# A Nanobody Meets Methyltransferase Type 11: Reading an Interface One Swap at a Time

The target is a type 11 methyltransferase from Flavobacteriaceae; the stretch used here may be a single domain of it: MDVTIYKTNVNNEHVAQQVITQLQAIIPDFMINFDLEDCDNILRLSGNRMVSDLVIQCLTSNGFECSEIV

The binder is a nanobody, a single antibody domain that reaches its target mainly through three loops, CDR1, CDR2 and CDR3. The starting design: QVQLVESGGGLVQPGGSLRLSCAASGFSSSITMMAWFRQAPGKEREGVSWLALDTNITTYVDSVKDRFTISRHNANNTVYLQMNMLKPEDTAIYYCAASEIYFGRGDFYYDYYWGQGTQVTVSS

Computed backbone of the complex, before any changes:
Amino acid sequence: MDVTIYKTNVNNEHVAQQVITQLQAIIPDFMINFDLEDCDNILRLSGNRMVSDLVIQCLTSNGFECSEIV
Amino acid sequence: QVQLVESGGGLVQPGGSLRLSCAASGFSSSITMMAWFRQAPGKEREGVSWLALDTNITTYVDSVKDRFTISRHNANNTVYLQMNMLKPEDTAIYYCAASEIYFGRGDFYYDYYWGQGTQVTVSS
């Protein structure tokens, strides 16, 4: 199981809850965490397949920034 | 408190069918998904099927697509896994799971509650 990390500009509790719920519905095989205490508003995914395009599209379609941290 | 109780496991011949049931109780509005996982001897627990509770969208891993169906009885918190065309490779302990979203100290995450598991054995 690999961990993938994204920098985001999601800094609001209500928005973060909406985003994690949306992601859970489209990538339900992943464990998902938002760390809003981090200055980069870190989104962490744990899973066994590549989903970065889906994740980035989900956040950007909702008007947020999202980039994978290598 | 969330409680999940699986039933319906057993021994079946290859090509046969089984229907697993998961009786769930203690759900809050924070429970967003129910799922079936399985763990074969000497392997890690793996996801099999998921059901989003607010949308009824279902998802399956490729190895069980078109053979397994997850469903839900709206009148009681019972989730089913219909398993058809069973193969020896499907032999595992099957776990019912439910996910809840948590918030604490600026963190949002979800994690699973687990049932006790029910054994499915596919053997001639």
């Amino acid at each position: 199981m690999d961990v993938t990390i994204y920098k985001t500009n999601v800094n609001n509790e209500h928005v973060a809850q909406q985003v994690i719920t949306q992601l859970q519905a489209i990538i339900p095989d992943f464990m998902i965490n938002f760390d809003l205490e981090d200055c980069d508003n870190i989104l962490r995914l744990s899973g066994n397949r590549m989903v970065s395009d889906l994740v980035i599209q989900c956040l950007t379609s909702n008007g947020f920034e999202c980039s994978e941290i290598v | 408190q969330v409680q999940l109780v699986e039933s319906g496991g057993g021994l079946v011949q290859p090509g046969g069918s089984l229907r697993l049931s998961c009786a769930a109780s203690g759900f809050s509005s924070s429970i967003t998904m129910m799922a079936w996982f399985r763990q074969a001897p000497g392997k890690e627990r793996e996801g099999v099927s998921w059901l989003a509770l607010d949308t009824n969208i279902t998802t399956y891993v490729d190895s069980v697509k078109d053979r397994f169906t997850i469903s839900r009885h709206n009148a009681n918190n019972t989730v089913y896994l219909q398993m058809n065309m069973l193969k020896p490779e499907d032999t595992a302990i099957y776990y019912c799971a439910a996910s809840e979203i948590y918030f604490g100290r600026g963190d949002f995450y979800y994690d699973y509650y687990w049932g006790q598991g029910t054994q499915v054995t596919v053997s001639s």

Every structure here, and every gain, loss or tie, is a computer estimate and not a laboratory measurement. Residues are numbered sequentially along each chain, not by an antibody scheme.

The site on the target combines helix, strand and loop. Its helical residues are E13, A16, Q17, I20, T21, Q24 and A25. Strand residues F30 to D35 lie beside them, along with R44, and loop residues P28, D29, L36 and E37 complete the surface. It is a mixed surface: A16, I20, F34 and L36 are greasy, Q17 and Q24 are polar, and E13, D29, D35 and E37 carry negative charge. A binder has to satisfy all three characters at once.

The starting design has no reliably modelled pose on this site, so its contacts can't be read. Each trial below swaps one or two binder residues in the incumbent, the best design so far.

## 1. Y110F and D111G

Both swaps fall in CDR3 of the binder. Y110F removes a tyrosine's hydroxyl but keeps its ring; D111G removes a negative charge and the whole side chain. Together they are predicted to bind worse than the starting design, which remains the incumbent. Neither version settles into a trustworthy pose, so no contact can explain the drop, and the two swaps can't be separated.

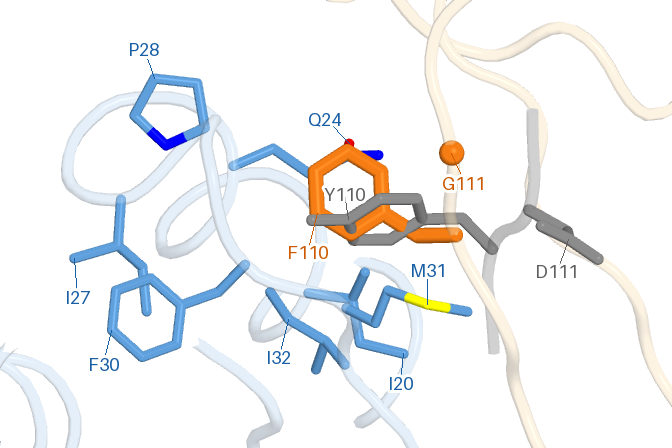
Close-up of Y110F and D111G, old side chains gray and new ones orange, with target residues I20, Q24, P28, F30, M31 and I32 among those in blue. These views use one predicted model apiece and draw its polar contacts as dashes; some don't hold up in repeat predictions, and the text doesn't count them.

## 2. A52H

This swap puts histidine, a larger ring that can hydrogen bond, in place of a small alanine in CDR2. Predicted affinity is lower, and the incumbent stays. With no dependable pose before or after, the contacts are silent about the cause. The result describes histidine in this particular sequence, not histidine at position 52 in general.

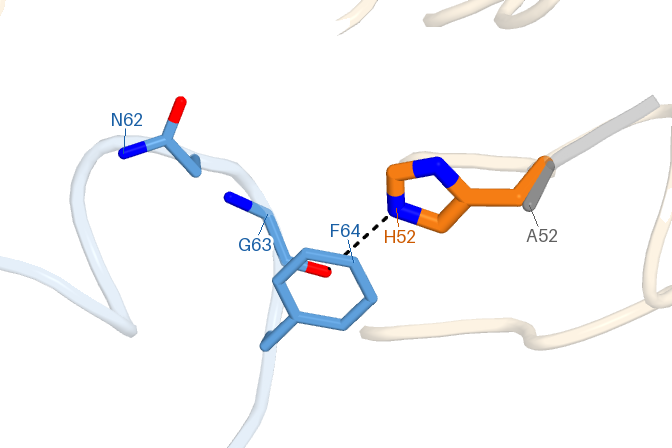
Close-up of A52H, with the old binder laid onto the new pose and target residues N62, G63 and F64 drawn.

## 3. Y110N

Position 110 in CDR3 changes again, this time from tyrosine to asparagine, which is smaller, polar and has no aromatic ring. The swap is expected to reduce affinity, so the incumbent is unchanged. Once more there is no reliable pose on either side of the comparison. Removing the hydroxyl (with D111G alongside) and removing the ring both score below tyrosine here, but the models don't show what the tyrosine is doing.

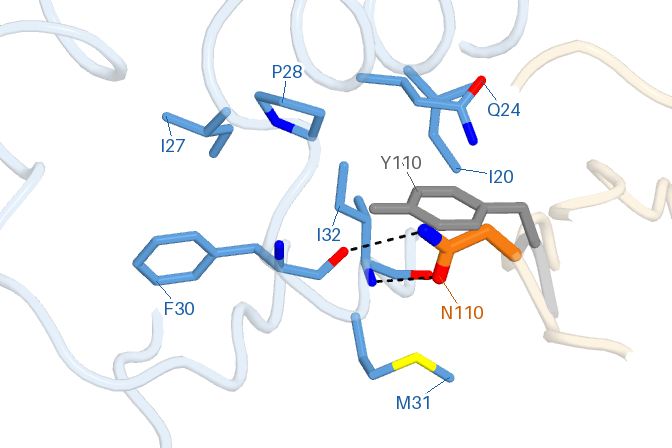
Close-up of Y110N with target residues I20, Q24, P28, F30, M31 and I32 among those drawn.

## 4. T32S and Y112R

T32S, in CDR1, trims a methyl group and keeps the hydroxyl. Y112R, in CDR3, exchanges an aromatic ring for a long, positively charged chain. The pair is predicted to bind worse, and the incumbent holds. T32S is much the milder change chemically, but that doesn't prove Y112R is to blame: the swaps are tried only together, and no contacts can be read with confidence.

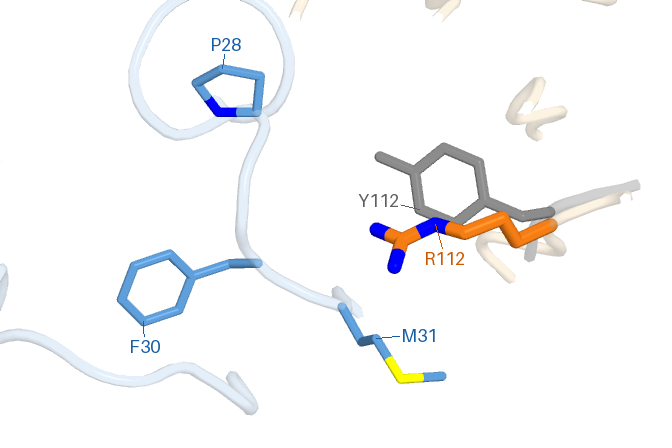
Close-up of Y112R with target residues P28, F30 and M31 drawn.

## 5. M33T

In CDR1, a long, flexible, greasy methionine becomes a short, partly polar threonine. Predicted affinity is lower, and the design is not carried forward. The pose is still unresolved, so the contacts give no reason. What remains is a bare observation: threonine scores below methionine at this position.

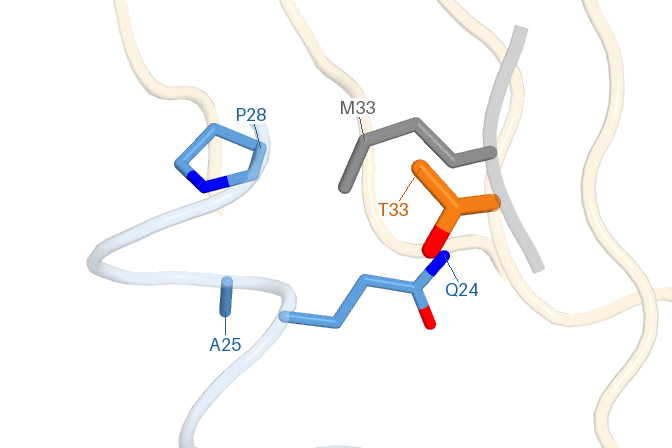
Close-up of M33T with target residues Q24, A25 and P28 drawn.

## 6. D107Q

Here a negatively charged aspartate in CDR3 becomes glutamine, which is neutral, slightly longer and still able to hydrogen bond. The swap is predicted to bind far better and becomes the new incumbent. It also brings a confident pose, in which Q107 hydrogen bonds to the target's N33 and lies against its D35. The old contacts are unknown, so only half the comparison is visible. A likely reason is charge: an aspartate close to D35 would set two negative groups near each other, and glutamine avoids that.

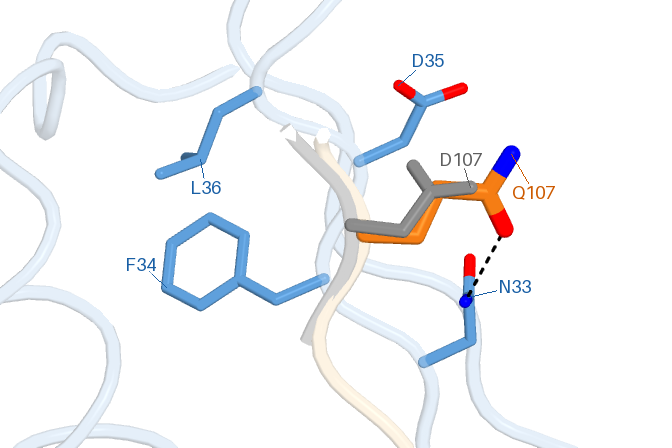
Close-up of D107Q with target residues N33, F34, D35 and L36 drawn.

## 7. F108Y

The next CDR3 residue gains a single hydroxyl as phenylalanine becomes tyrosine. Predicted affinity is far lower, and the incumbent stays. In the incumbent, F108 is buried among the target's E13, A16, Q17, I20 and L36, while its backbone hydrogen bonds to N33 and pairs with the backbone of F34. With Y108 the confident pose disappears, so no replacement contacts can be listed. Perhaps the added polar group sits poorly in a pocket lined partly by A16, I20 and L36.

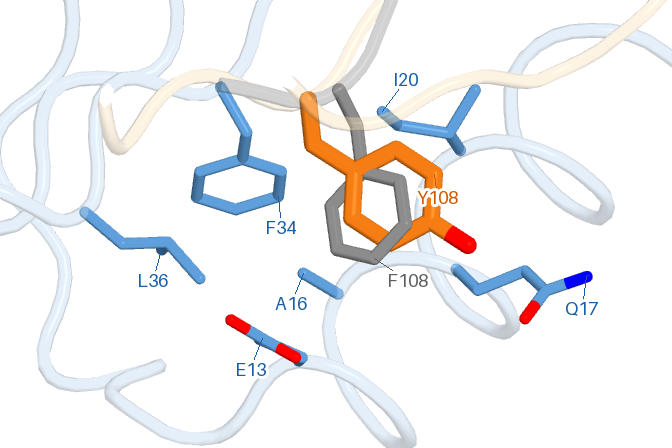
Close-up of F108Y with target residues E13, A16, Q17, I20, F34 and L36 drawn.

## 8. A52L

CDR2 position 52 now changes from alanine to leucine, which is bigger and purely greasy. This is expected to reduce affinity greatly, and the incumbent is kept. A52 makes only slight contact with the target's A25, and L52 has no confident pose at all. Losing so small a contact can't account for so large a drop, and the models don't reveal what else goes wrong.

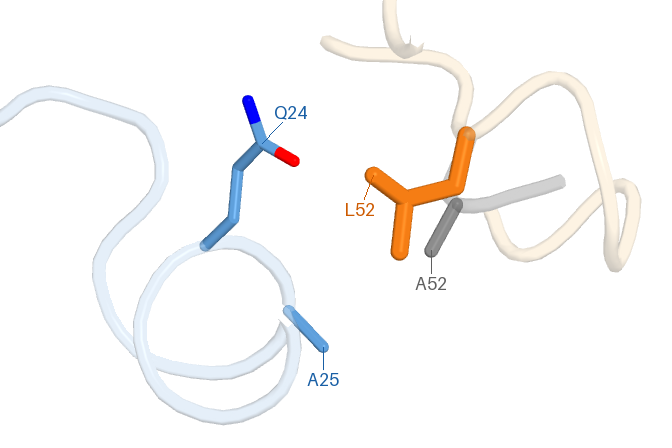
Close-up of A52L with target residues Q24 and A25 drawn.

## 9. M33F and F108A

M33F, in CDR1, replaces a flexible greasy chain with a rigid ring, while F108A, in CDR3, cuts a ring down to a methyl group. The double swap is predicted to bind far worse, leaving the incumbent in place. Before it, M33 rests on the target's Q24 and P28, and F108 fills the pocket described in trial 7. Afterwards neither contact set survives in a confident pose. Alanine is probably too small to fill the space of a phenylalanine, but M33F may share the damage.

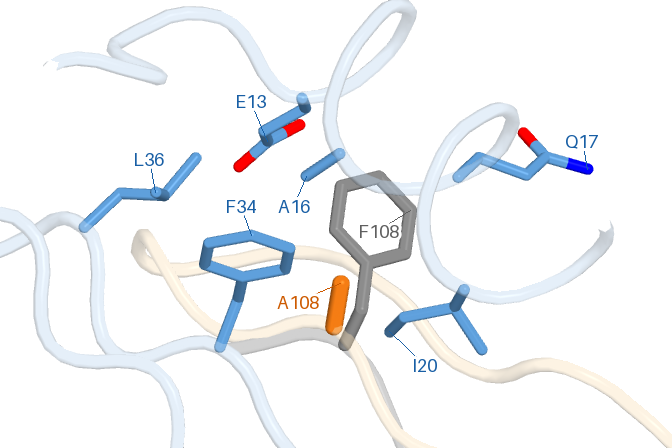
Close-up of F108A with target residues E13, A16, Q17, I20, F34 and L36 drawn.

## 10. T55F

In CDR2, a small threonine becomes a large aromatic phenylalanine. The swap is predicted to bind better, and it becomes the new incumbent. T55 has no steady contact with the target; F55 covers T21, Q22 and A25 on the helical side of the site. In CDR3, the side chain of Y110 also gains a hydrogen bond to the backbone of I32. The simplest inference is size: phenylalanine reaches a surface that threonine leaves uncovered.

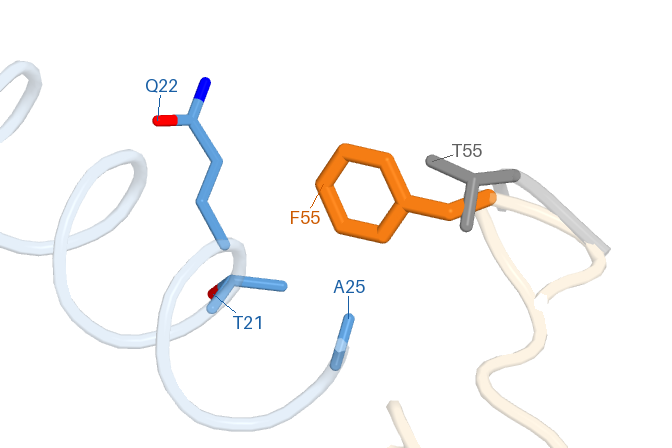
Close-up of T55F with target residues T21, Q22 and A25 drawn.

## 11. F103S

This CDR3 swap replaces a large ring with a tiny polar side chain. Predicted affinity is about the same, so the incumbent stays. F103 lies against the target's E13, whereas S103 only grazes Q17. Elsewhere, I101 reaches I20, Q107 hydrogen bonds to D35 and Y109 rests on N33. Against that, the F108 backbone loses its hydrogen bond to N33, and the Y110 side chain loses its bond to the backbone of I32. These gains and losses may roughly cancel.

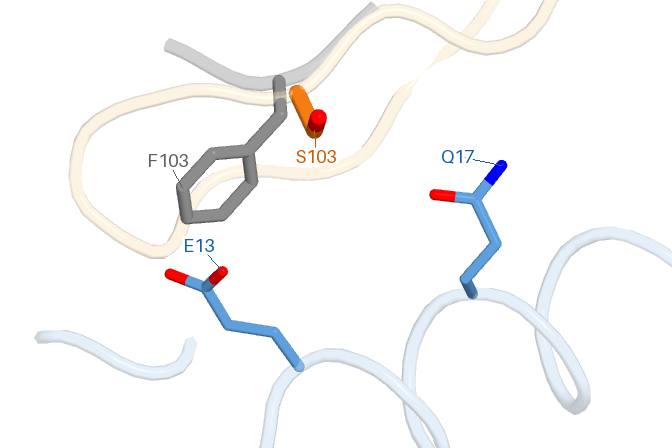
Close-up of F103S with target residues E13 and Q17 drawn.

## 12. A52H and Y110Q

Two positions seen before change together: alanine to histidine in CDR2, and tyrosine to glutamine in CDR3. The pair is predicted to bind better and becomes the new incumbent.

A52 only leans on the target's A25. H52 touches both Q24 and A25, and its side chain hydrogen bonds to the backbone of T21. Y110 covers I20, Q24, M31 and I32, with side-chain hydrogen bonds to the backbone of F30 and I32. Q110 covers only M31, but its side chain still bonds to the backbone of I32, and its own backbone now pairs with I32 as well.

Around them, M33 gains contact with P28, the W50 side chain bonds to the backbone of P28, and I101 reaches I20. T32 loses T21, F55 loses Q22 and F108 loses L36. Histidine's ability to hydrogen bond plausibly helps, but neither swap can claim the credit alone. A52H by itself scores worse in trial 2, though in a different sequence with no reliable pose.

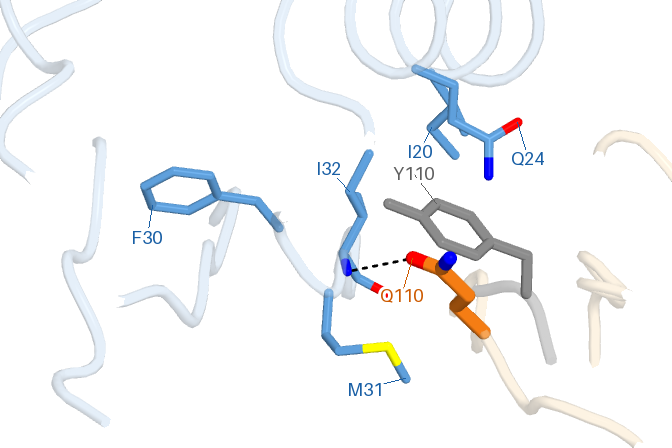
Close-up of Y110Q with target residues I20, Q24, F30, M31 and I32 drawn.

## 13. F103S and F108V

Both swaps shrink a CDR3 phenylalanine, one to small, polar serine and the other to compact, greasy valine. The pair is predicted to bind about as well as the incumbent, which is retained. S103 keeps its contact with the target's E13 and adds a hydrogen bond to Q17. V108 still covers E13, A16, Q17 and I20 and keeps its backbone pairing with F34, but gives up packing on F34 and the backbone bond to N33.

The backbones of R105 and G106 gain hydrogen bonds to E13, while G106 loses its backbone pairing with E37. I101 moves from Q24 to Q17, and F55 loses T21. Valine probably copes because it stays greasy, though a gain from one swap could be hiding a loss from the other.

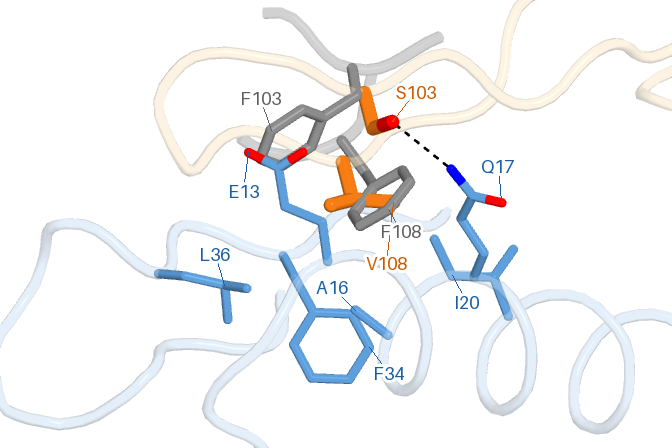
Close-up of F103S and F108V with target residues E13, A16, Q17, I20, F34 and L36 drawn.

## 14. G106S

Glycine, which has no side chain, becomes serine in CDR3. Predicted affinity is much lower, and the incumbent stands. Yet the contacts hardly suffer: the backbone of residue 106 still pairs with the target's L36 and E37, S106 adds contact with E37, and H52 gains a hydrogen bond to Q24. The contact list therefore doesn't explain the result. One possibility is that even a small side chain strains a loop that suits glycine.

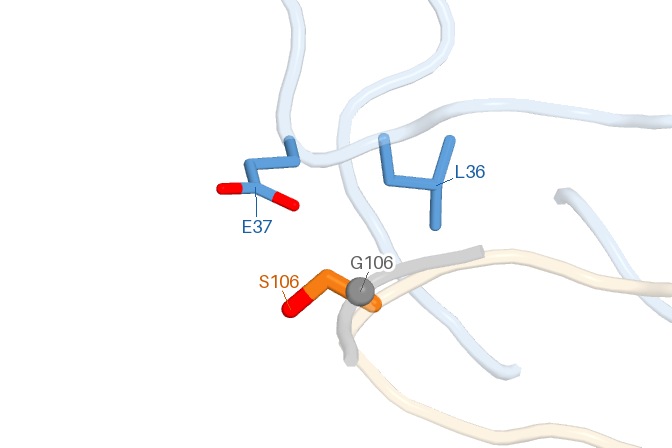
Close-up of G106S with target residues L36 and E37 drawn.

## 15. Q107K and F108N

Neighboring CDR3 residues change: neutral glutamine to positively charged lysine, and greasy phenylalanine to polar asparagine. The pair is expected to reduce affinity greatly, so the incumbent remains. The binder shifts to a different pose. Q107 gives up its hydrogen bond to the target's N33 and its contact with D35, and K107 rests on Q57 instead. N108 has no steady contact, where F108 had a whole pocket. Asparagine is probably too polar for that greasy surface, but the swaps are not separated, so lysine's share is unknown.

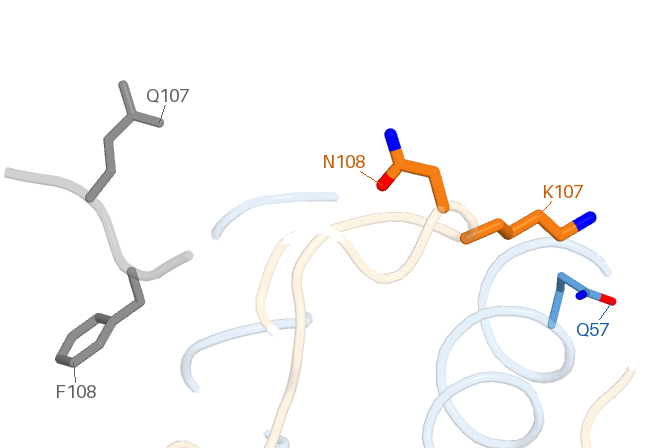
Close-up of Q107K and F108N, with the old binder laid onto the new pose and target residue Q57 drawn.

## 16. F108V and D111E

Valine returns at position 108, now paired with D111E, which lengthens an acidic CDR3 side chain without changing its charge. The design is predicted to bind worse than the incumbent, which stays. V108 covers E13, A16 and I20 and keeps its backbone pairing with F34, but loses Q17, packing on F34 and the backbone bond to N33. Residue 111 touches M31 only lightly in either form.

T32 gains T21, and both I101 and F103 gain Q17; F55 loses T21, I101 loses Q24, and G106 loses its pairing with E37. Valine's smaller surface may contribute, but trial 13 shows it in a design that holds level, so the cause stays open.

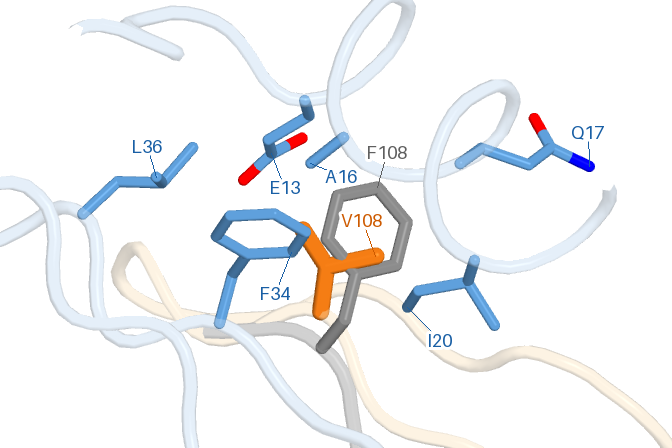
Close-up of F108V with target residues E13, A16, Q17, I20, F34 and L36 drawn.

## 17. F103N

At position 103 in CDR3, phenylalanine becomes polar asparagine. Predicted affinity is lower, and the incumbent is kept. F103 lies against the target's E13, while N103 hydrogen bonds to it. The G106 backbone also gains a bond to E13, and F108 regains L36. In exchange, G106 loses its backbone pairing with E37, and Q107 loses its hydrogen bond to N33. Those losses may outweigh the gains, but the contacts don't settle why asparagine scores worse when serine holds level.

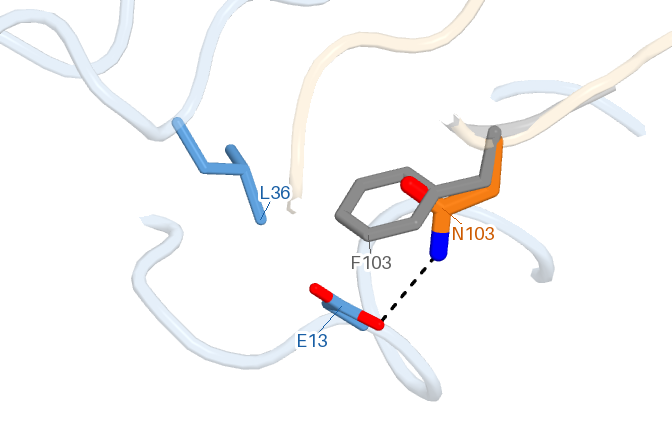
Close-up of F103N with target residues E13 and L36 drawn.

## The final design

The best design is the incumbent from trial 12, which carries A52H, T55F, D107Q and Y110Q: QVQLVESGGGLVQPGGSLRLSCAASGFSSSITMMAWFRQAPGKEREGVSWLHLDFNITTYVDSVKDRFTISRHNANNTVYLQMNMLKPEDTAIYYCAASEIYFGRGQFYQDYYWGQGTQVTVSS

It is predicted to bind far better than the starting design, and its modelled interface is confident. Whether it binds in reality is unknown.

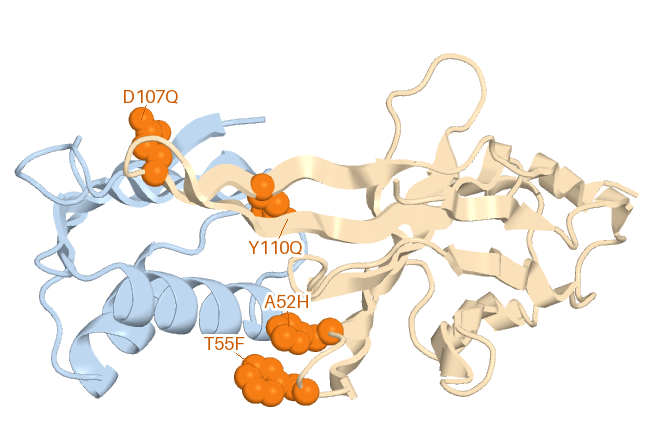
The whole final complex, with the target in pale blue, the binder in pale orange and the side chains that differ from the start as orange spheres.

## What this target wants from a binder

The predictions favor a CDR3 that carries the center of the interface. Position 108 needs a greasy side chain to fill the pocket around E13, A16, Q17, I20 and F34. Phenylalanine is the safest choice, and valine gives mixed results in paired swaps. Tyrosine is strongly disfavored, and alanine and asparagine appear only in pairs that fare very badly.

Position 107 favors neutral, hydrogen-bonding glutamine beside N33 and D35. Aspartate is much worse there, and lysine is tried only alongside F108N. Position 106 favors glycine, whose backbone pairs with L36 and E37; even serine costs a great deal. Position 103, near E13, is more forgiving: serine roughly matches phenylalanine, but asparagine does not.

CDR2 covers the helical side. A large aromatic at 55 is favored over threonine because it reaches T21 and A25. At 52, histidine is favored only in company with Y110Q, while leucine is strongly disfavored. Glutamine at 110, bonding to the backbone of I32, carries the same caveat about its partner.

In CDR1, methionine at 33 rests on Q24 and P28, and neither threonine nor phenylalanine improves on it, though the phenylalanine came paired with F108A. W50, against P28 and D29, and I101, against I20 and Q24, also belong to the modelled interface but are never varied, so their importance is untested.

In short, the predictions favor greasy side chains over the greasy pocket, neutral hydrogen-bonding groups beside the strand, and glycine where the loop pairs through its backbone. They warn against a negative charge near D35, polar groups in the pocket at 108, and added bulk at 106.